A phenylalanine sits on a strand of the target, an E2 ubiquitin-conjugating enzyme from Saliceae, amid a binding site made of strands, loops and helices.

The target sequence is: MAASQASLLLQKQLRDLCKNPVDGFSAGLIDETNVFEWSVTIIGPPDTLYEGGFFNAIMSFPQNYPVSPPTVRFTSEVWHPNVYPDGKVCISILHPPGDDPNGYELATERWSPVHTVESIVLSIISMLSSPNDESPANVDAAKQWRENRDEFKKKVSRCVRKSQEMM

The starting design, an 86-residue minibinder, is: SREAAEERERARMRARVRVLIKKGLQRGKGMSERELEELIAEIRREIAEGERIAKTSTDELAVNNLMLVLKLLERYLERVRARARQ

All structures and binding effects here are computed predictions, not experimental findings. Each mutant edits the best binder so far, called the reference, and is compared with it.

## Positions 61 and 68

Does changing Leu61 to Arg and Leu68 to Arg, both in the binder's third helix, impair binding? Yes, predicted binding is far worse. Arg61 trades packing against target Gly28 and Ser39 for a hydrogen bond to Ser39. Arg68 bonds to the target's Val22 backbone and keeps Phe25, but loses Gly24, Thr41 and Ile43. Lost packing may be responsible, though this mutant cannot separate the edits.

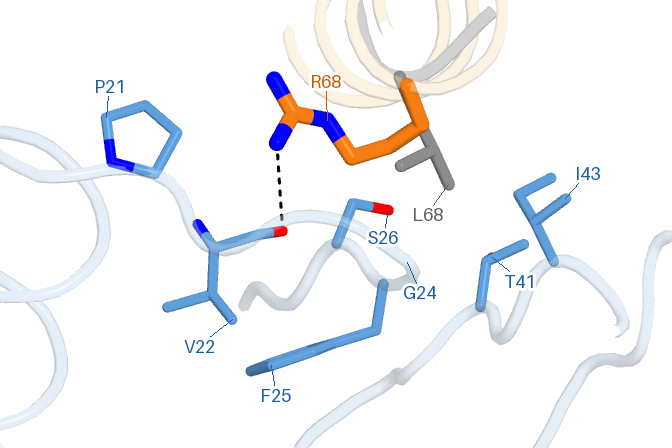
Leu68 to Arg, with the old side chain gray, the new one orange, and target residues including Phe25, Thr41 and Ile43 blue. Throughout, dashed lines are the polar contacts of just the one model drawn; the description keeps to bonds found in a majority of the models.

## Position 68

Would Leu68 to Tyr hurt how the binder sticks? Yes, it is predicted to hurt greatly. Tyrosine touches target Ile43 and Phe54 but gives up Gly24, Phe25 and Thr41, suggesting that a large ring fits here less well than leucine.

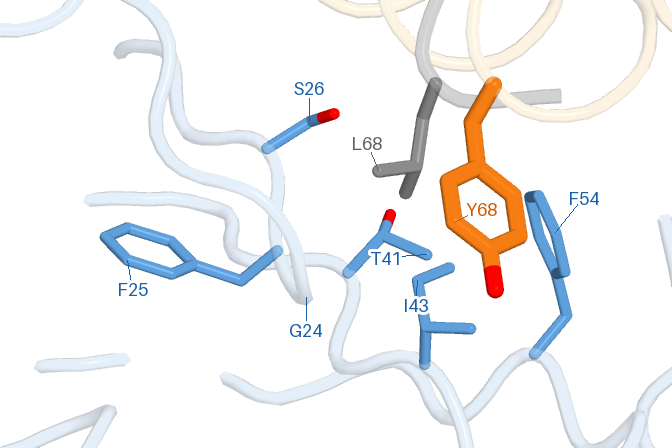
Leu68 to Tyr beside target Phe25, Ile43 and Phe54.

## Position 61

Is the Leu61 to His mutant an improvement? Yes, predicted binding improves, and it becomes the reference. Leucine simply rests against target Gly28 and Ser39. Histidine keeps those contacts and adds hydrogen bonds to Ser26, Ser39 and the Ala27 backbone. Its polar ring probably suits the hydroxyl and backbone groups along these strands.

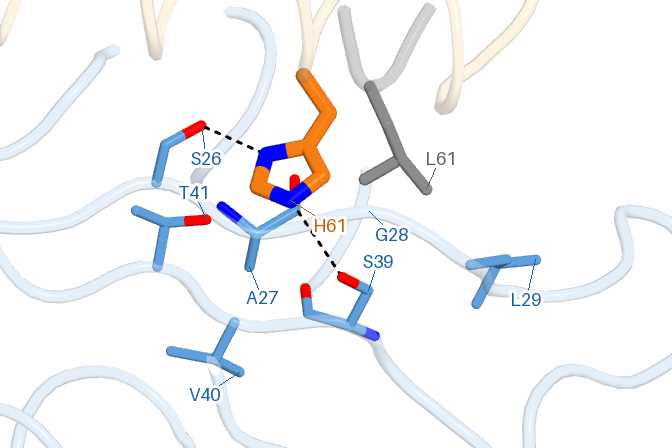
Leu61 to His beside target Ser26, Ala27, Gly28 and Ser39.

## Positions 60 and 64

Does changing Glu60 to Phe and Asn64 to His impair binding? No, it improves modelled binding, and both third-helix edits join His61 in the reference. Phe60 lies against target Cys18, as glutamate does. Where Asn64 only grazes target Pro21 and Ser26, His64 packs against Cys18 and Pro21 and hydrogen-bonds to the Cys18 backbone. The rings may cover this fairly nonpolar patch better, but neither can be credited alone.

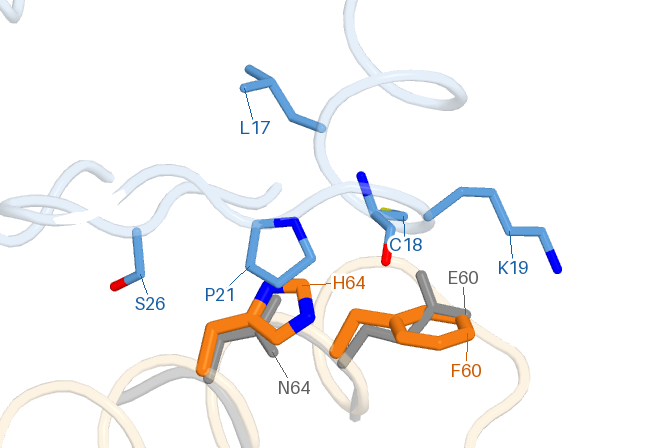
Glu60 to Phe and Asn64 to His near target Cys18 and Pro21.

## Position 71

Would Lys71 to Ser hurt binding? No real effect is predicted, so the reference stays. Serine loses the third helix's salt bridge to Asp23 in a target loop, suggesting that this charge pair contributes little.

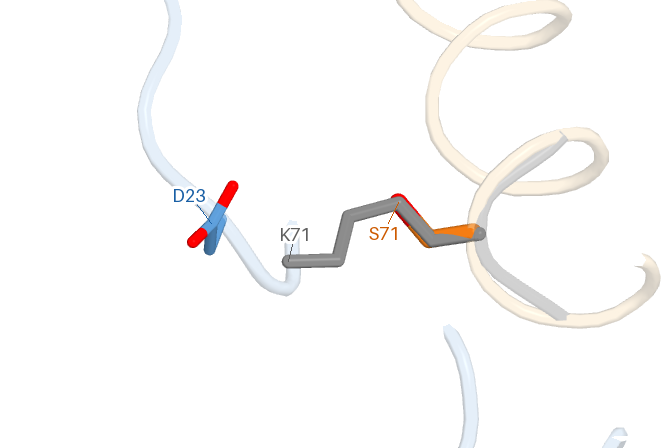
Lys71 to Ser near target Asp23.

## Positions 22 and 25

Is Lys22 to Ile with Leu25 to Asn, in the first helix, an improvement? No, it is a predicted step backward. Ile22 only brushes target Met167, which lysine packs against. Asn25 keeps target Phe54 and Gln164 but loses Met167. A polar amide may be a poor match for this greasy surface.

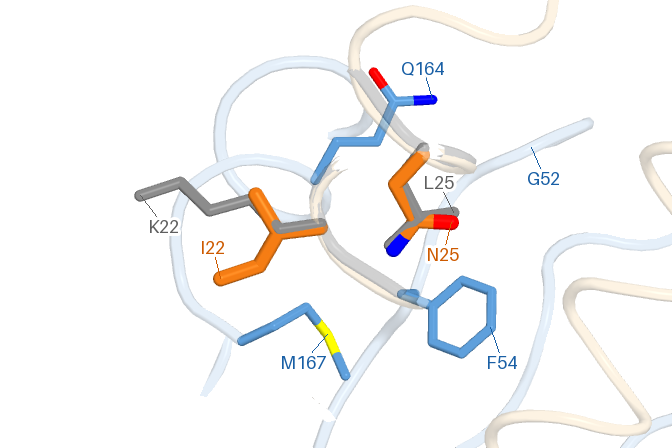
Lys22 to Ile and Leu25 to Asn near target Phe54, Gln164 and Met167.

## Positions 22 and 25 again

Does Lys22 to Ile with Leu25 to Val impair binding? No, predicted binding is left intact, and the reference stays. Both residues reach target Met167, and Val25 also keeps Phe54 and Gln164. Only position 25 differs from the previous mutant, which points to asparagine as the problem there.

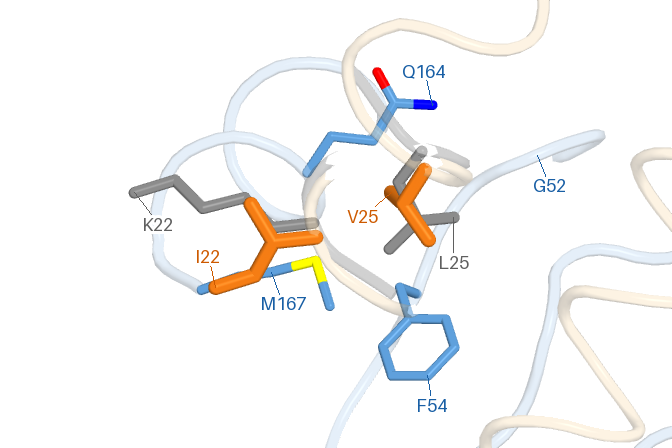
Lys22 to Ile and Leu25 to Val near target Phe54, Gln164 and Met167.

## Position 58

Would Thr58 to Phe, early in the third helix, hurt binding? No, little change is expected, and the edit is not kept. The ring loses threonine's side-chain hydrogen bond to target Glu32, retains the backbone one, and leans on Ile30 and Glu32. Loss and gain may cancel.

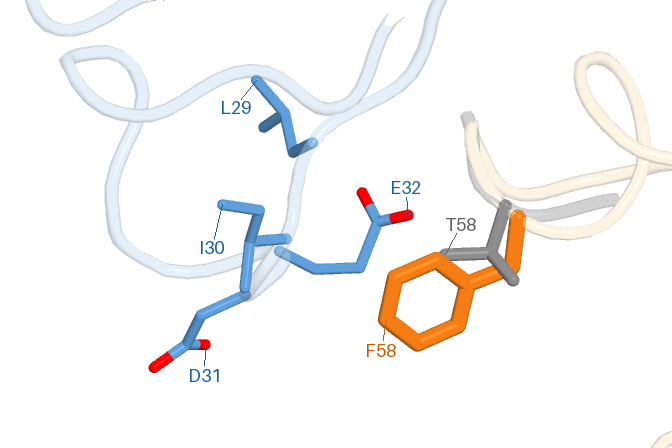
Thr58 to Phe beside target Ile30 and Glu32.

## Positions 57 and 79

Is Ser57 to Thr with Arg79 to Glu an improvement? No, it is predicted to be on par, and the reference stays. Thr57 preserves serine's hydrogen bonds to target Leu29 and Glu32. Far along the same helix, Glu79 loses salt bridges to target Asp47 and Glu51 and puts a like charge near Glu51. Binder Lys29 now pairs with that glutamate, perhaps compensating.

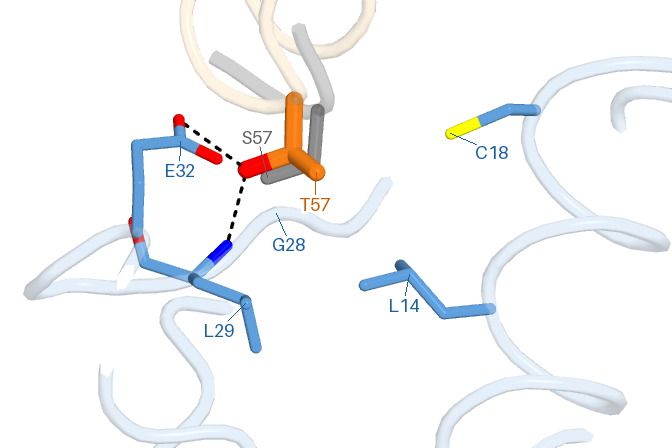
Ser57 to Thr beside target Leu14, Leu29 and Glu32.

## Positions 60 and 67

Does changing Phe60 to Tyr and Met67 to Ile impair binding? No, computed binding holds, and neither edit is kept. Tyr60 still meets target Cys18 and Ile67 still meets target Pro21, so similar side chains appear to do similar jobs.

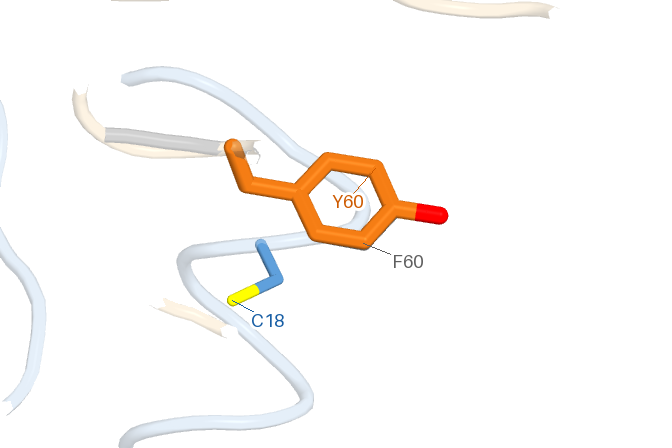
Phe60 to Tyr beside target Cys18.

## Positions 58 and 65

Would Thr58 to Arg with Asn65 to Ser hurt binding? No real effect is predicted, leaving the reference unchanged. Arg58 keeps only the backbone bond to target Glu32. In mid-helix, Ser65 still bonds to target Ser26 but loses Thr41 and Phe54. Binder His61 exchanges its bond to target Thr41 for bonds to Ala27 and Ser39, so this polar network seems able to rearrange.

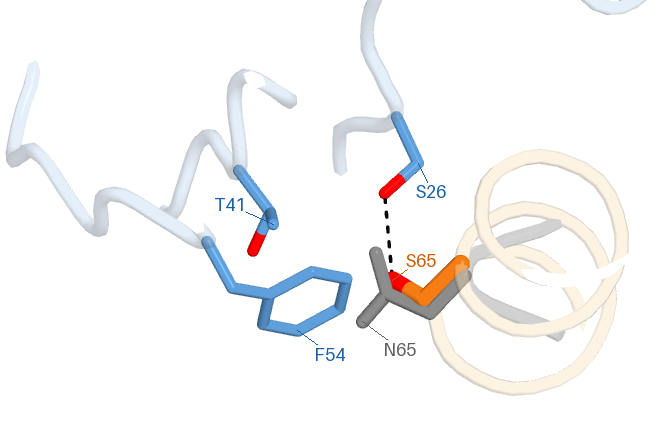
Asn65 to Ser near target Ser26, Thr41 and Phe54.

## Glutamine at 61

Is the His61 to Gln mutant an improvement? No, predicted binding is comparable, and histidine stays. Glutamine covers the same target residues and hydrogen-bonds to Ser26 and Ser39, where the reference histidine uses Ser26 and Thr41. Hydrogen bonding may matter more here than the ring.

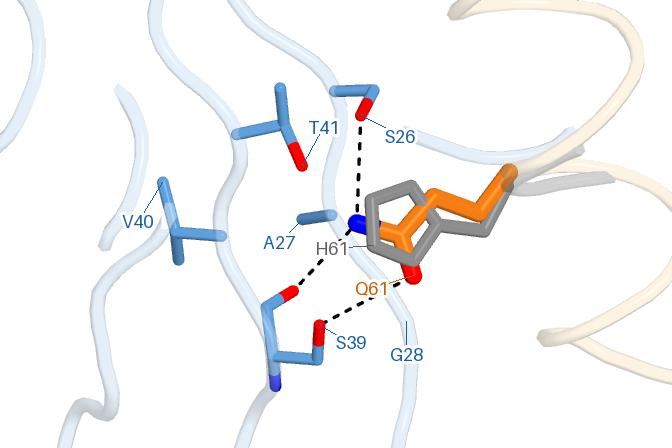
His61 to Gln beside target Ser26, Ser39 and Thr41.

## Positions 25 and 79

Does changing Leu25 to Tyr and Arg79 to Val impair binding? Yes, predicted binding suffers. Tyr25 keeps leucine's partners and adds a bond to the target's Gly52 backbone, while Val79 loses arginine's salt bridges. Binder Gln26 also loses its bond to target Gln164, and binder Val69 leaves target Phe54. Tyrosine's bulk may disturb its neighbours, but either edit could contribute.

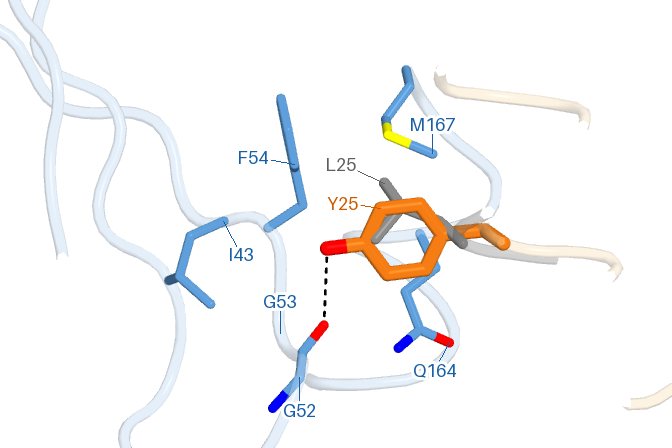
Leu25 to Tyr near target Gly52, Phe54 and Gln164.

## Alanine at 22, serine at 25

Would Lys22 to Ala with Leu25 to Ser hurt binding? Yes, it is predicted to hurt. Ala22 scarcely reaches target Met167. Ser25 retains leucine's partners and bonds to the target's Gln164 backbone, but binder Gln26 loses its own bond there and binder Ile21 leaves target Phe54. The smaller side chains probably bury less hydrophobic surface.

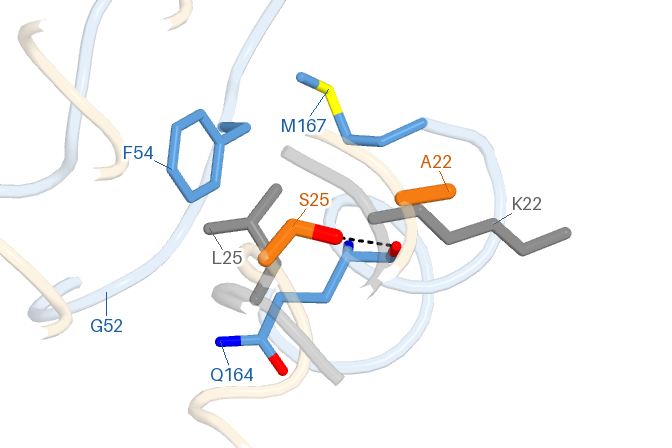
Lys22 to Ala and Leu25 to Ser near target Phe54, Gln164 and Met167.

## Arginine at 61

Is the His61 to Arg mutant an improvement? No, it is modelled as on par, and histidine stays. Arginine gives up target Ser26 and Gly28 but packs against Ala27 and Ser39 and hydrogen-bonds to Ser39 and Thr41. This suggests that Arg68 causes the large loss in the double-arginine mutant, although the surrounding sequence differs.

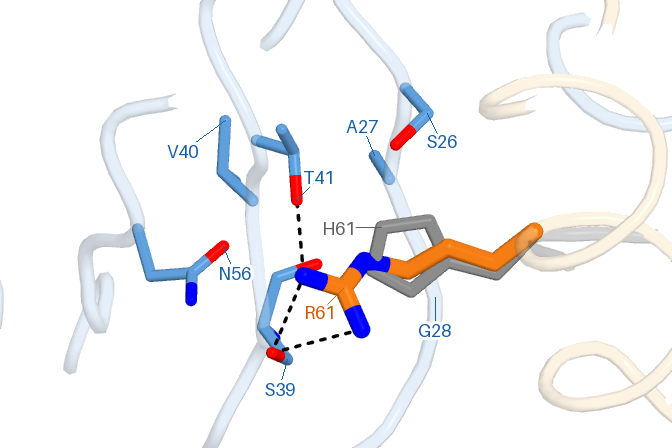
His61 to Arg beside target Ala27, Ser39 and Thr41.

## Position 21

Does Ile21 to Val impair binding? No, predicted binding is about the same, and the reference stays. Though shorter, valine still reaches from the first helix to target Phe54 and Met167, apparently preserving enough nonpolar contact.

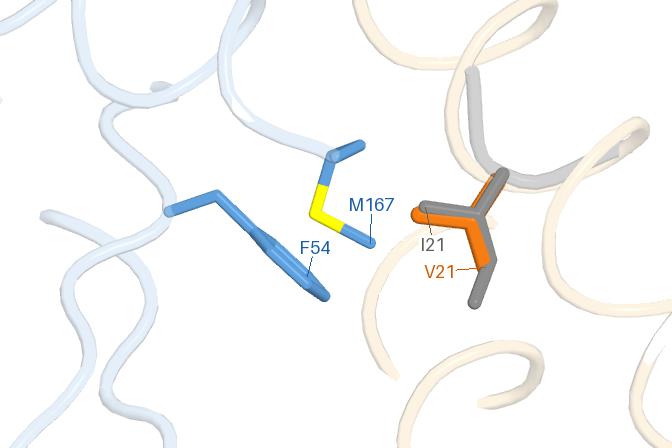
Ile21 to Val beside target Phe54 and Met167.

## What the target wants

The best design carries Glu60 to Phe, Leu61 to His and Asn64 to His. It is predicted to bind far better than the start, with a confidently modelled interface.

Its sequence is: SREAAEERERARMRARVRVLIKKGLQRGKGMSERELEELIAEIRREIAEGERIAKTSTDFHAVHNLMLVLKLLERYLERVRARARQ

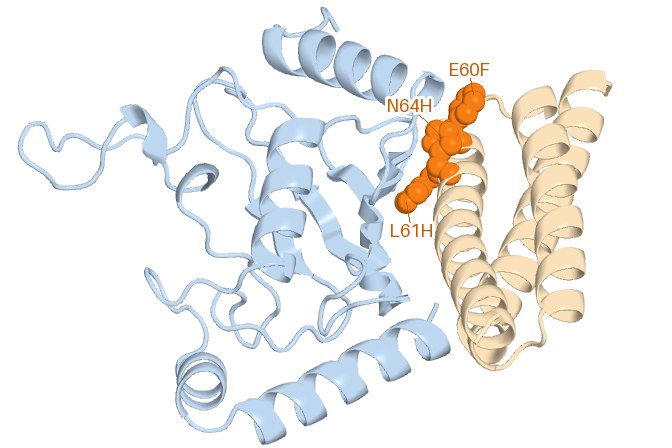
The final complex, with the target pale blue, the binder pale orange and the side chains that differ from the start as orange spheres.

Around target Phe54, the predictions favor moderately sized aliphatic side chains: binder Leu68 toward target Phe25 and Ile43, and leucine or valine at 25 and isoleucine or valine at 21 toward target Met167. Over target Ser26, Ser39 and Thr41, they favor a hydrogen-bonding residue at binder position 61, whether histidine, glutamine or arginine. Near target Cys18 and Pro21, they favor an aromatic residue at binder position 60 together with His64.

Binder positions 57, 58, 65 and 67 tolerate the substitutions tried, and the salt bridges from 71 and 79 can each be lost in at least one mutant without a predicted cost. The predictions argue against arginine or tyrosine at 68 and asparagine at 25. Serine and tyrosine at 25 also look best avoided, though each is seen only alongside another edit.